# Mutating a minibinder against a DUF4102 domain-containing protein

The target is a DUF4102 domain-containing protein from Pseudomonadota.

Target sequence: MPLTETQARNAKPTDRAYKLSDSEGLFLLVQPNGAKLWRMKYRFAGKEKLLSFGAYPAVGISAARERRFAAKAQLAQGQDPMRAKGEGEGDEDKSFEAVAKRWHDMHMAR

Starting binder sequence: DPELEIMYLKAFDIYLYDKLGPDASSSDILKFLKKNSKKKLKLYAFFDVISNIPMAGIIIDGVLYEADLNTPFRLIQ

Folding the sequences together gives this model.
């Protein structure tokens, strides 16, 4: 059964994370801390992998399904959705602290 | 590229929301950032295959978090 808006909206956190499944690997993860996150489980090159499409309700069911469709289209082309396509720098390690500082500065500057 | 950086920060914001939830205080956030300051992450940019819009992503702990320019910041002070 595909996930409904009512199910997503009314999902309550418990002391363990749980999933509300939609279809084709897409699910809403409900964390104990109250976060609701769109994730897609898929396989590539014999490995199971996980994408995060963003947080409910800012990303709604329709938007999450669009992201699933885009990921599946990449898979159909033999490409891993987790890898950068085009001019990305997806394999270079970066400092958490540097990104965190920029994030914090942006919020304080507002 | 300032738009690319904004998208990376939005993806990072989703990561923080995942870890801290909707009710995190500014103090909770700062503690988390300091606790994890030595971590590494991967940044990348791509165009969405279907919509052809620019996207940015971060990979932390094996999970890809992605955003575009229209993605809202969730973890606001």
């Amino acid at each position: 059964m595909p996930l409904t808006e009512t199910q997503a909206r009314n999902a309550k956190p418990t002391d363990r994370a749980y999933k509300l499944s939609d279809s084709e690997g897409l699910f809403l993860l409900v964390q104990p801390n109250g976060a609701k996150l769109w994730r897609m489980k898929y396989r590539f090159a014999g490995k199971e992998k996980l994408l995060s499409f963003g947080a409910y309700p800012a990303v709604g069911i329709s938007a999450a399904r669009e992201r699933r469709f885009a990921a599946k289209a990449q898979l159909a082309q033999g490409q891993d959705p987790m890898r950068a396509k085009g001019e990305g720098e997806g394999d270079e390690d970066k400092s958490f602290e540097a990104v965190a500082k920029r994030w914090h500065d942006m919020h304080m500057a507002r | 590229d300032p738009e690319l950086e904004i998208m990376y920060l939005k993806a990072f914001d989703i990561y923080l929301y995942d870890k801290l939830g909707p009710d995190a205080s500014s103090s909770d956030i700062l503690k988390f950032l300091k606790k994890n300051s030595k971590k590494k992450l991967k940044l990348y940019a791509f165009f969405d295959v279907i919509s052809n819009i620019p996207m940015a992503g971060i990979i932390i702990d094996g999970v890809l978090y992605e955003a575009d320019l229209n993605t809202p910041f969730r973890l606001i002070q």

Every structure and binding outcome here is a computational prediction, not a measurement.

## Y17I+P72Y

Y17I+P72Y leaves predicted binding about the same as in the starting design, which remains the incumbent. In helix 1, isoleucine gives up a marginal contact with target N33. The new loop tyrosine lies against target Q31, P32 and N33 and makes a backbone hydrogen bond with Q31, whereas proline has no lasting partner. The binder shifts and picks up contacts elsewhere, without a net benefit.

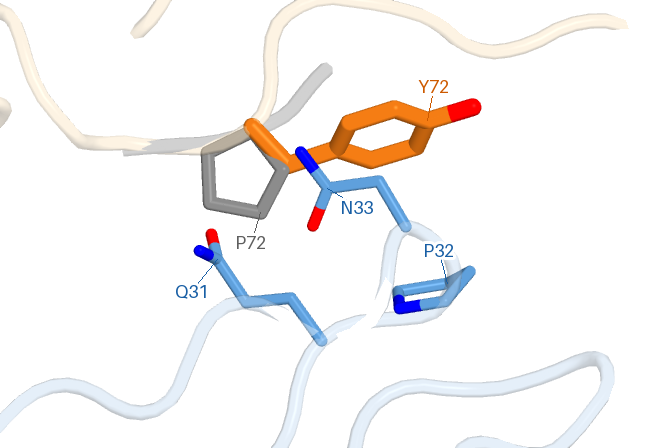
P72Y beside target Q31, P32 and N33, with the old binder overlaid on the new pose, the old side chain gray, the new one orange and target residues blue. Throughout, dashed lines are the polar contacts of just the one model drawn; the text counts only contacts that most of the models share.

## M55A

The calculation is indifferent to M55A, so it is not kept. Neither side chain at this strand 2 position steadily touches the target, which may explain why shortening it matters so little.

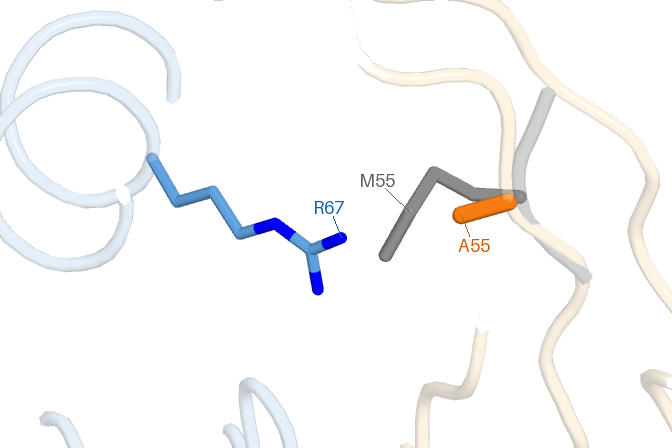
M55A and target R67, with the old binder overlaid on the new pose.

## I76Y

I76Y is predicted to bind about as well as the incumbent and is set aside. Isoleucine in this C-terminal loop rests on target H107, and the larger tyrosine also reaches target W103 and M108. Elsewhere, binder Y44 leaves target G90. Covering more of this helix brings no evident advantage.

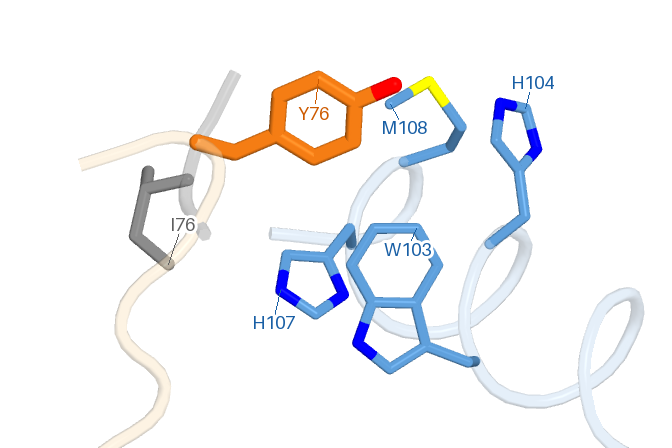
I76Y near target W103, H104, H107 and M108, with the old binder superimposed.

## L64F+R74K+L75I

L64F+R74K+L75I is favored by the calculation and becomes the incumbent. In strand 3, leucine only grazes target L50, while phenylalanine settles against target L29, Q31, L37 and R39 and makes a backbone hydrogen bond with Q31. Loop position 74 has no steady partner before or after. Binder I75 preserves the contact with target W103 and adds a backbone hydrogen bond with H107.

The pose shifts, and binder V49 meets target F53. A flat ring plausibly suits the patch of leucines and long polar side chains on the target's strands, but its contribution is not isolated.

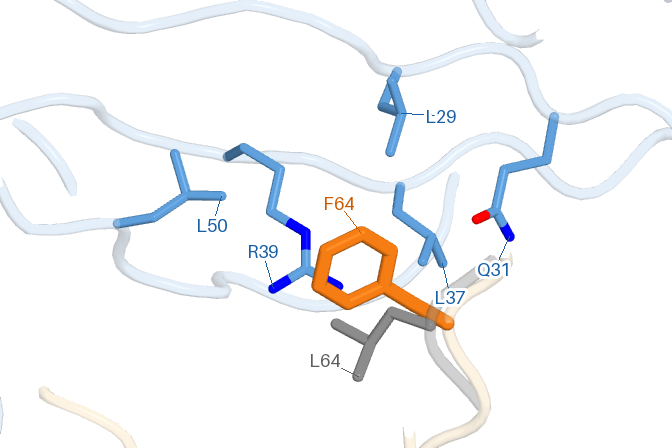
L64F among target L29, Q31, L37, R39 and L50, with the old binder overlaid on the new pose.

## A45P+P54K+F73Q

Predicted binding is weaker with A45P+P54K+F73Q, and the incumbent stands. Position 45 in strand 1 stays at the fringe of the interface, and position 54 in strand 2 stays unengaged. In the loop, glutamine hydrogen-bonds to target H107 but lacks the phenylalanine's contact with target M106. Either that lost hydrophobic packing or a proline in a strand could be responsible.

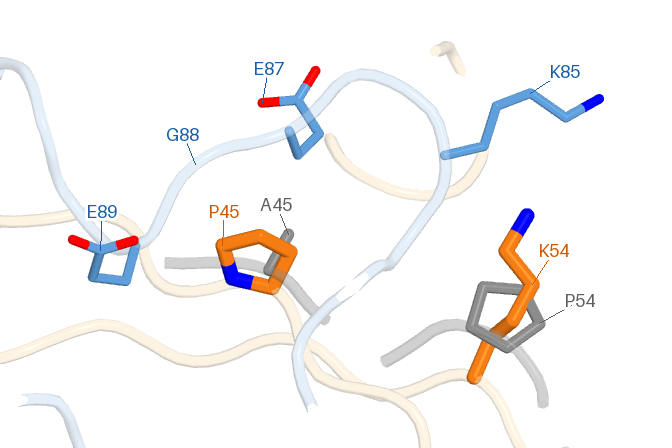
A45P and P54K with target K85, E87, G88 and E89.

## A45K+I50A+N52D

A45K+I50A+N52D is predicted to bind worse and is dropped. Lysine reaches target G86 and E87, beyond alanine's light touch on M82, and the shortened loop residue 50 still meets target R67. In strand 2, the asparagine's hydrogen bond to target R83 disappears, and aspartate finds no replacement in this variant. The cost cannot be assigned to one mutation.

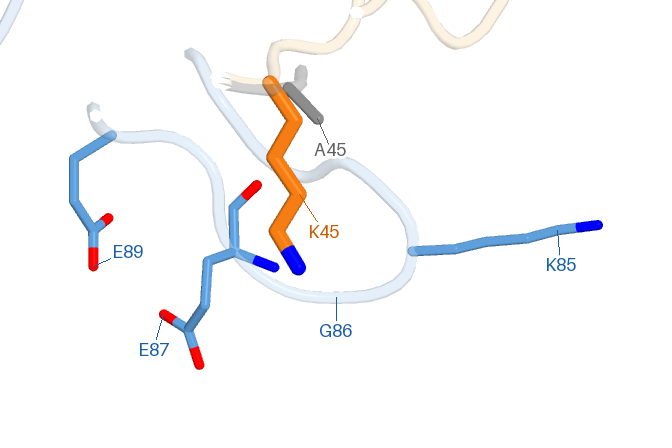
A45K beside target K85, G86, E87 and E89.

## D13E+K39Y

The calculation disfavors D13E+K39Y, so neither mutation is kept. In helix 1, aspartate hydrogen-bonds to target W103 and H107, whereas the longer glutamate leans on W103 and pairs with target R110. Loop residue 39 retains its packing and backbone hydrogen bond with target F96. Binder F73 and I75 both lose interactions with target H107, suggesting a disturbed fit along that helix.

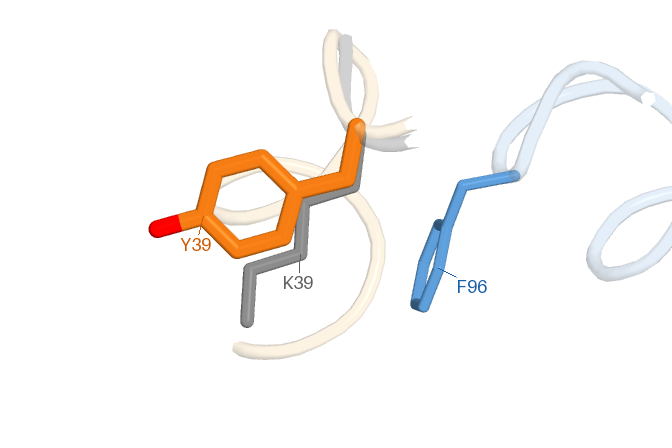
K39Y against target F96, with the old binder superimposed.

## Y8F+I50T

Y8F+I50T weakens predicted binding, leaving the incumbent in place. Position 8 in helix 1 has no lasting target contact with or without its hydroxyl. Threonine at 50 meets target R67 as isoleucine does, though with less nonpolar surface, and binder F64 loses its packing against target Q31. These small differences offer no firm explanation.

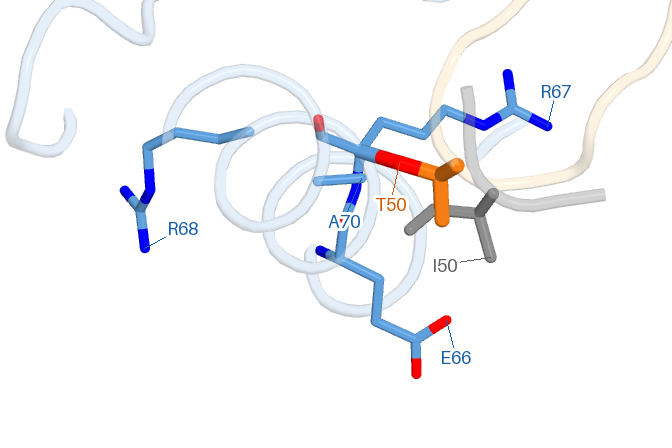
I50T near target E66, R67, R68 and A70.

## F64W+Y65R

F64W+Y65R is disfavored by the calculation and discarded. Tryptophan abandons target L29, Q31, L37 and R39 for S52, and its strand 3 neighbor loses a faint contact with target N33. The salt bridge from binder K42 to target D93 also goes. The indole may be too large for the phenylalanine's site, although the arginine could share the blame.

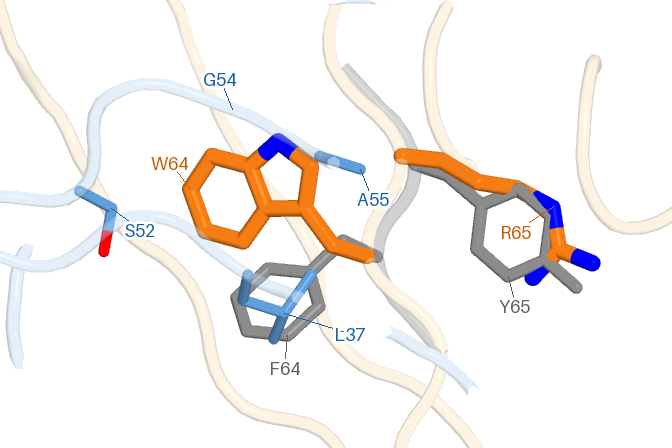
F64W and Y65R with target L37, S52, G54 and A55, the old binder overlaid on the new pose.

## A45P+V63I

With A45P+V63I, the design is predicted to bind worse, and the incumbent holds. Proline only skims the target loop around M82 to E89, and strand 3 residue 63 rests on target P32 either way. The contacts explain little. Both proline-45 variants fare worse, which would fit a strand that needs the backbone NH or geometry that proline removes.

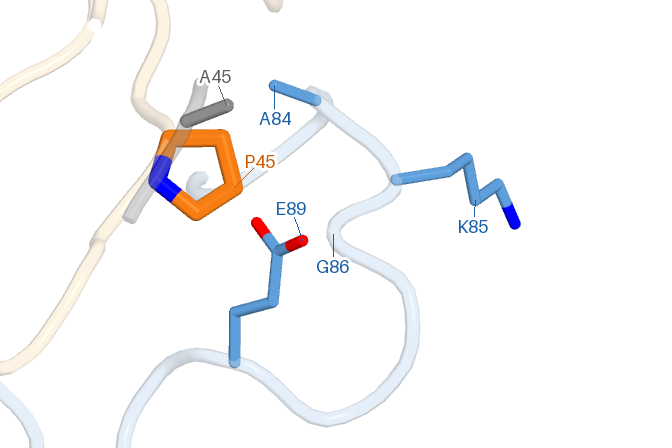
A45P alongside target A84, K85, G86 and E89.

## F12Y+L41Q+F64P

Predicted binding is far weaker for F12Y+L41Q+F64P, which is rejected. The variant cannot be placed reliably on the target, so only the old contacts are informative. Binder F12 in helix 1 sits among target F96, V99, A100 and W103, and loop residue L41 also covers F96 and V99. The mutations bring polar groups into this hydrophobic cluster and replace the strand 3 aromatic ring with proline. Any of these could be damaging.

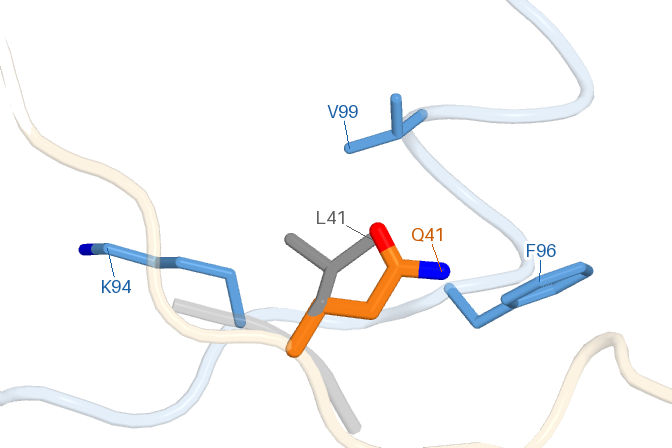
L41Q with target K94, F96 and V99, the variant overlaid on the earlier design's pose.

## N52D+V63I

N52D+V63I is predicted to bind far better and becomes the incumbent. Aspartate turns the hydrogen bond with target R83 into a salt bridge, while isoleucine stays on target P32. Binder A45 now lies against target K85 with a backbone-to-backbone hydrogen bond, and binder I50 reaches target A70.

Charge pairing may help settle the target loop along strand 1. Each mutation has already appeared in a disfavored variant, both times with A45 replaced, so the benefit seems to depend on the surrounding sequence or on having the two together.

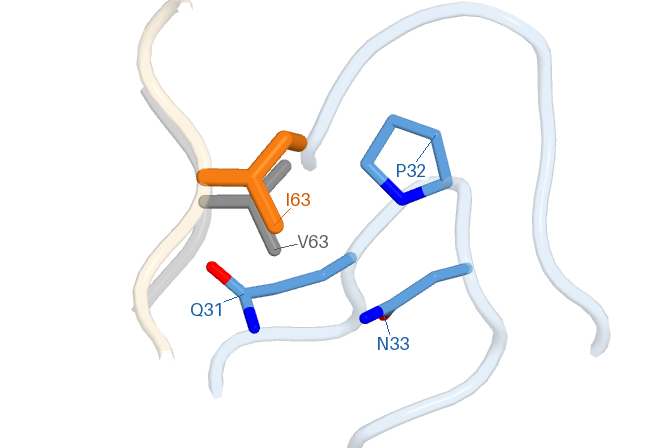
V63I beside target Q31, P32 and N33.

## F46I+D48N+D52T

The calculation strongly disfavors F46I+D48N+D52T, and it is not adopted. In strand 1, residue 46 moves from target S52 to M82, and residue 48 trades its salt bridge with target R67 for contacts with L51 and the S52 backbone. Threonine at 52 loses the bridge to target R83. Removing two acids that face arginines is a likely cost, though the loss of the ring may also matter.

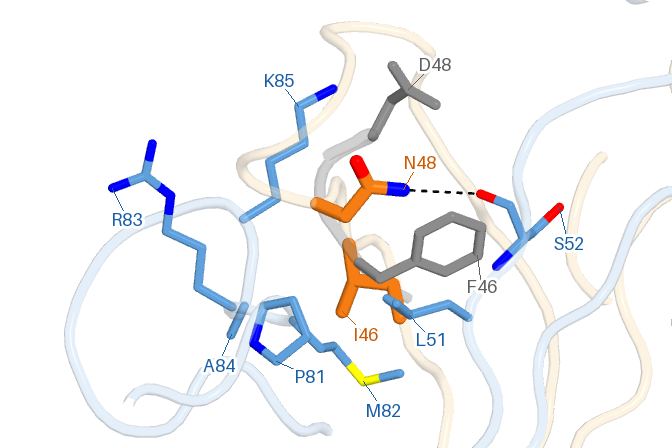
F46I and D48N with target L51, S52 and P81 through K85.

## V49I

V49I gives stronger predicted binding and is carried forward as the incumbent. Valine in this loop touches target F53 and R67. Isoleucine keeps both and extends to A70 and A71 on the target helix, while binder I50 lets go of A70. Binder K42 also gains a hydrogen bond to the backbone of target D91. The gain belongs to this single mutation, probably because the extra carbon fills a small hydrophobic recess.

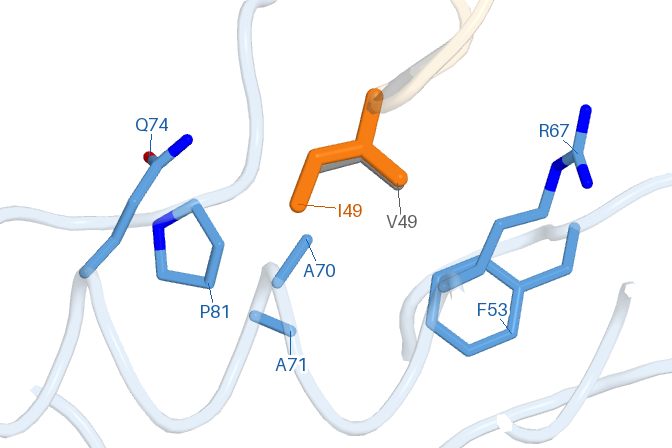
V49I among target F53, R67, A70, A71, Q74 and P81.

## P2D+D13E+L33F

P2D+D13E+L33F is predicted to bind far worse, so the incumbent stays. Position 2, at the start of helix 1, remains unengaged. Glutamate at 13 exchanges the hydrogen bond to target W103 for packing, and bonds to target H107 and R110. In helix 2, phenylalanine touches the same target F96, A100 and W103 as leucine. Binder D1, E3 and M7 all lose target K85, a rearrangement that may outweigh the new contacts.

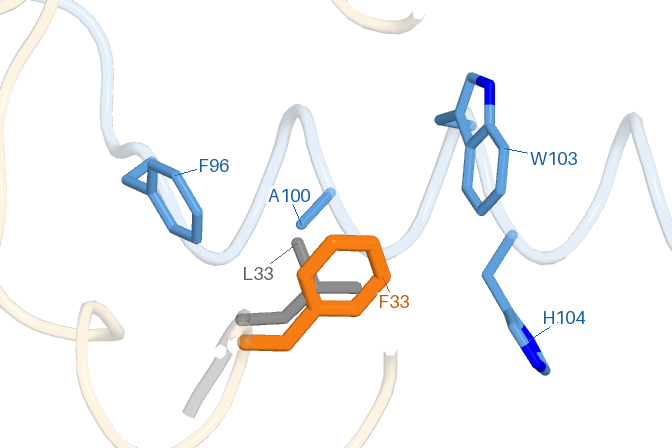
L33F facing target F96, A100, W103 and H104.

## D13E+L33F+I63V

Predicted binding is much weaker with D13E+L33F+I63V, which is also dropped. Here glutamate keeps the hydrogen bond to target W103, and residue 33 keeps its partners. Valine at 63 leaves target P32 and only brushes A17. Binder F64 loses target R39, while binder E3 and A45 lose their bonds to target K85. The disturbance appears widespread and has no single identifiable source.

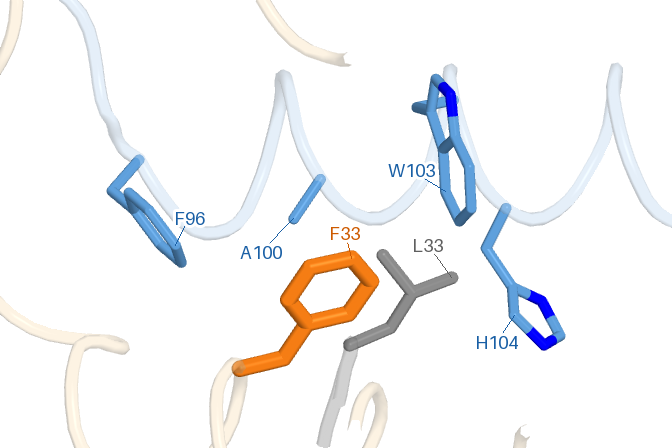
L33F with target F96, A100, W103 and H104.

## F47Y+P54K+D68S

F47Y+P54K+D68S is heavily disfavored by the calculation and is discarded. No dependable model of the complex emerges. In the incumbent, strand 1 residue F47 pairs its backbone with target R83 and lies against R83 and K85. Binder P54 also touches K85, while loop residue D68 has no steady partner. A new lysine next to target K85 could be repelled, but this remains conjecture.

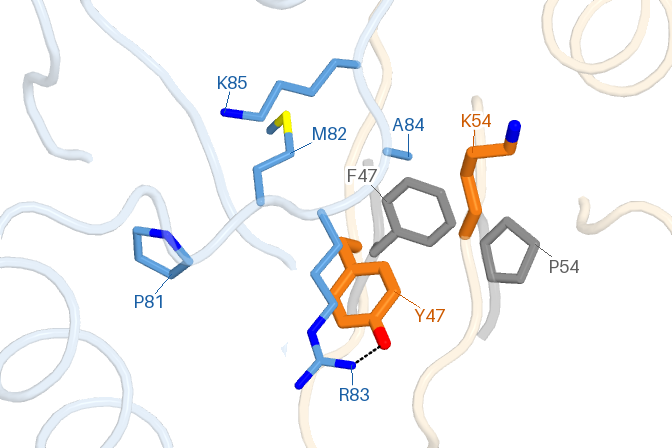
F47Y and P54K with target P81 through K85.

## L16I+F46A+I49L

L16I+F46A+I49L makes predicted binding far weaker, and the incumbent is retained. Residue 16 in helix 1 still meets target W103, and residue 46 still meets target S52 despite losing its ring. Leucine at 49 keeps target A70 and A71 but swings from F53 and R67 toward Q74 and P81. Binder D1, M7 and A45 lose interactions with target K85. Branching at 49 may matter, though the other mutations confound that reading.

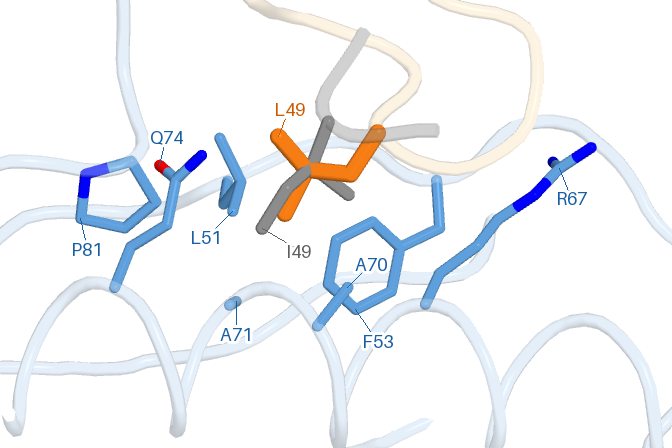
I49L among target L51, F53, R67, A70, A71, Q74 and P81.

## L33F+F47Y

L33F+F47Y is predicted to bind worse and is not kept. Residue 33 again has unchanged partners. Tyrosine at 47 stays against target R83 but loses the backbone pairing there and the contact with K85, making a backbone hydrogen bond with target E87 instead. Binder D1, E3 and M7 also release K85. Every L33F variant is disfavored, which hints at crowding, although it is never tested alone.

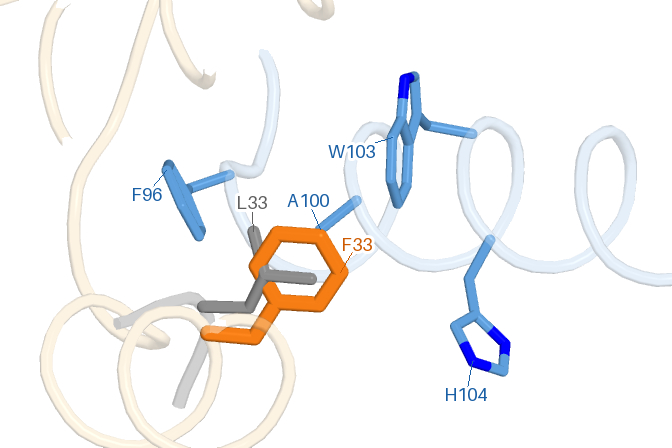
L33F next to target F96, A100, W103 and H104.

## L64F+R74K+L75I+N52D+V63I+V49I

The best design overall carries these six mutations. It is predicted to bind far better than the starting design, and its interface is modelled with confidence.

Final binder sequence: DPELEIMYLKAFDIYLYDKLGPDASSSDILKFLKKNSKKKLKLYAFFDIISDIPMAGIIIDGIFYEADLNTPFKIIQ

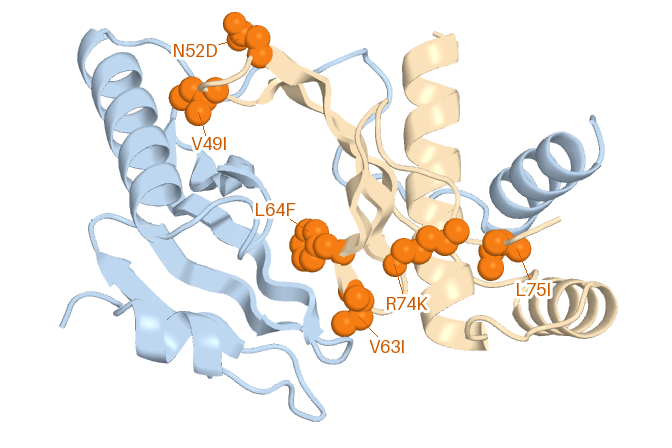
The whole final complex, with the target pale blue, the binder pale orange and side chains that differ from the start as orange spheres.

## What the target wants from a binder

The predictions favor a hydrophobic face against the target helix bearing F96, V99, A100 and W103. Binder L9, F12, L16, L33 and L41 supply it, with D13 hydrogen-bonding to W103 and F73 covering target M106 and H107. On the target's strands, the favored designs place phenylalanine at binder position 64 against L29, Q31, L37 and R39, with the neighboring I63 on target P32. Isoleucine at binder position 49, spanning target F53, R67, A70 and A71, is the only improvement isolated by a single mutation.

The target's basic residues appear to call for acids: binder D48 for R67, D52 for R83, and D1 and E3 for K85. Binder L43, A45 and F47 also pair their backbones with the target loop from R83 to G90, and lost contacts with target K85 repeatedly accompany weaker predicted binding.

On the evidence of combined mutations, the predictions argue against proline or lysine at binder position 45, glutamate at 13, phenylalanine at 33, tyrosine at 47, smaller residues at 50 and lysine at 54. They likewise discourage replacing F64, neutralizing D48 and D52, or adding polarity at 12 and 41. Extra tyrosine contacts from loop positions 72 and 76 bring no computed gain in the variants tried.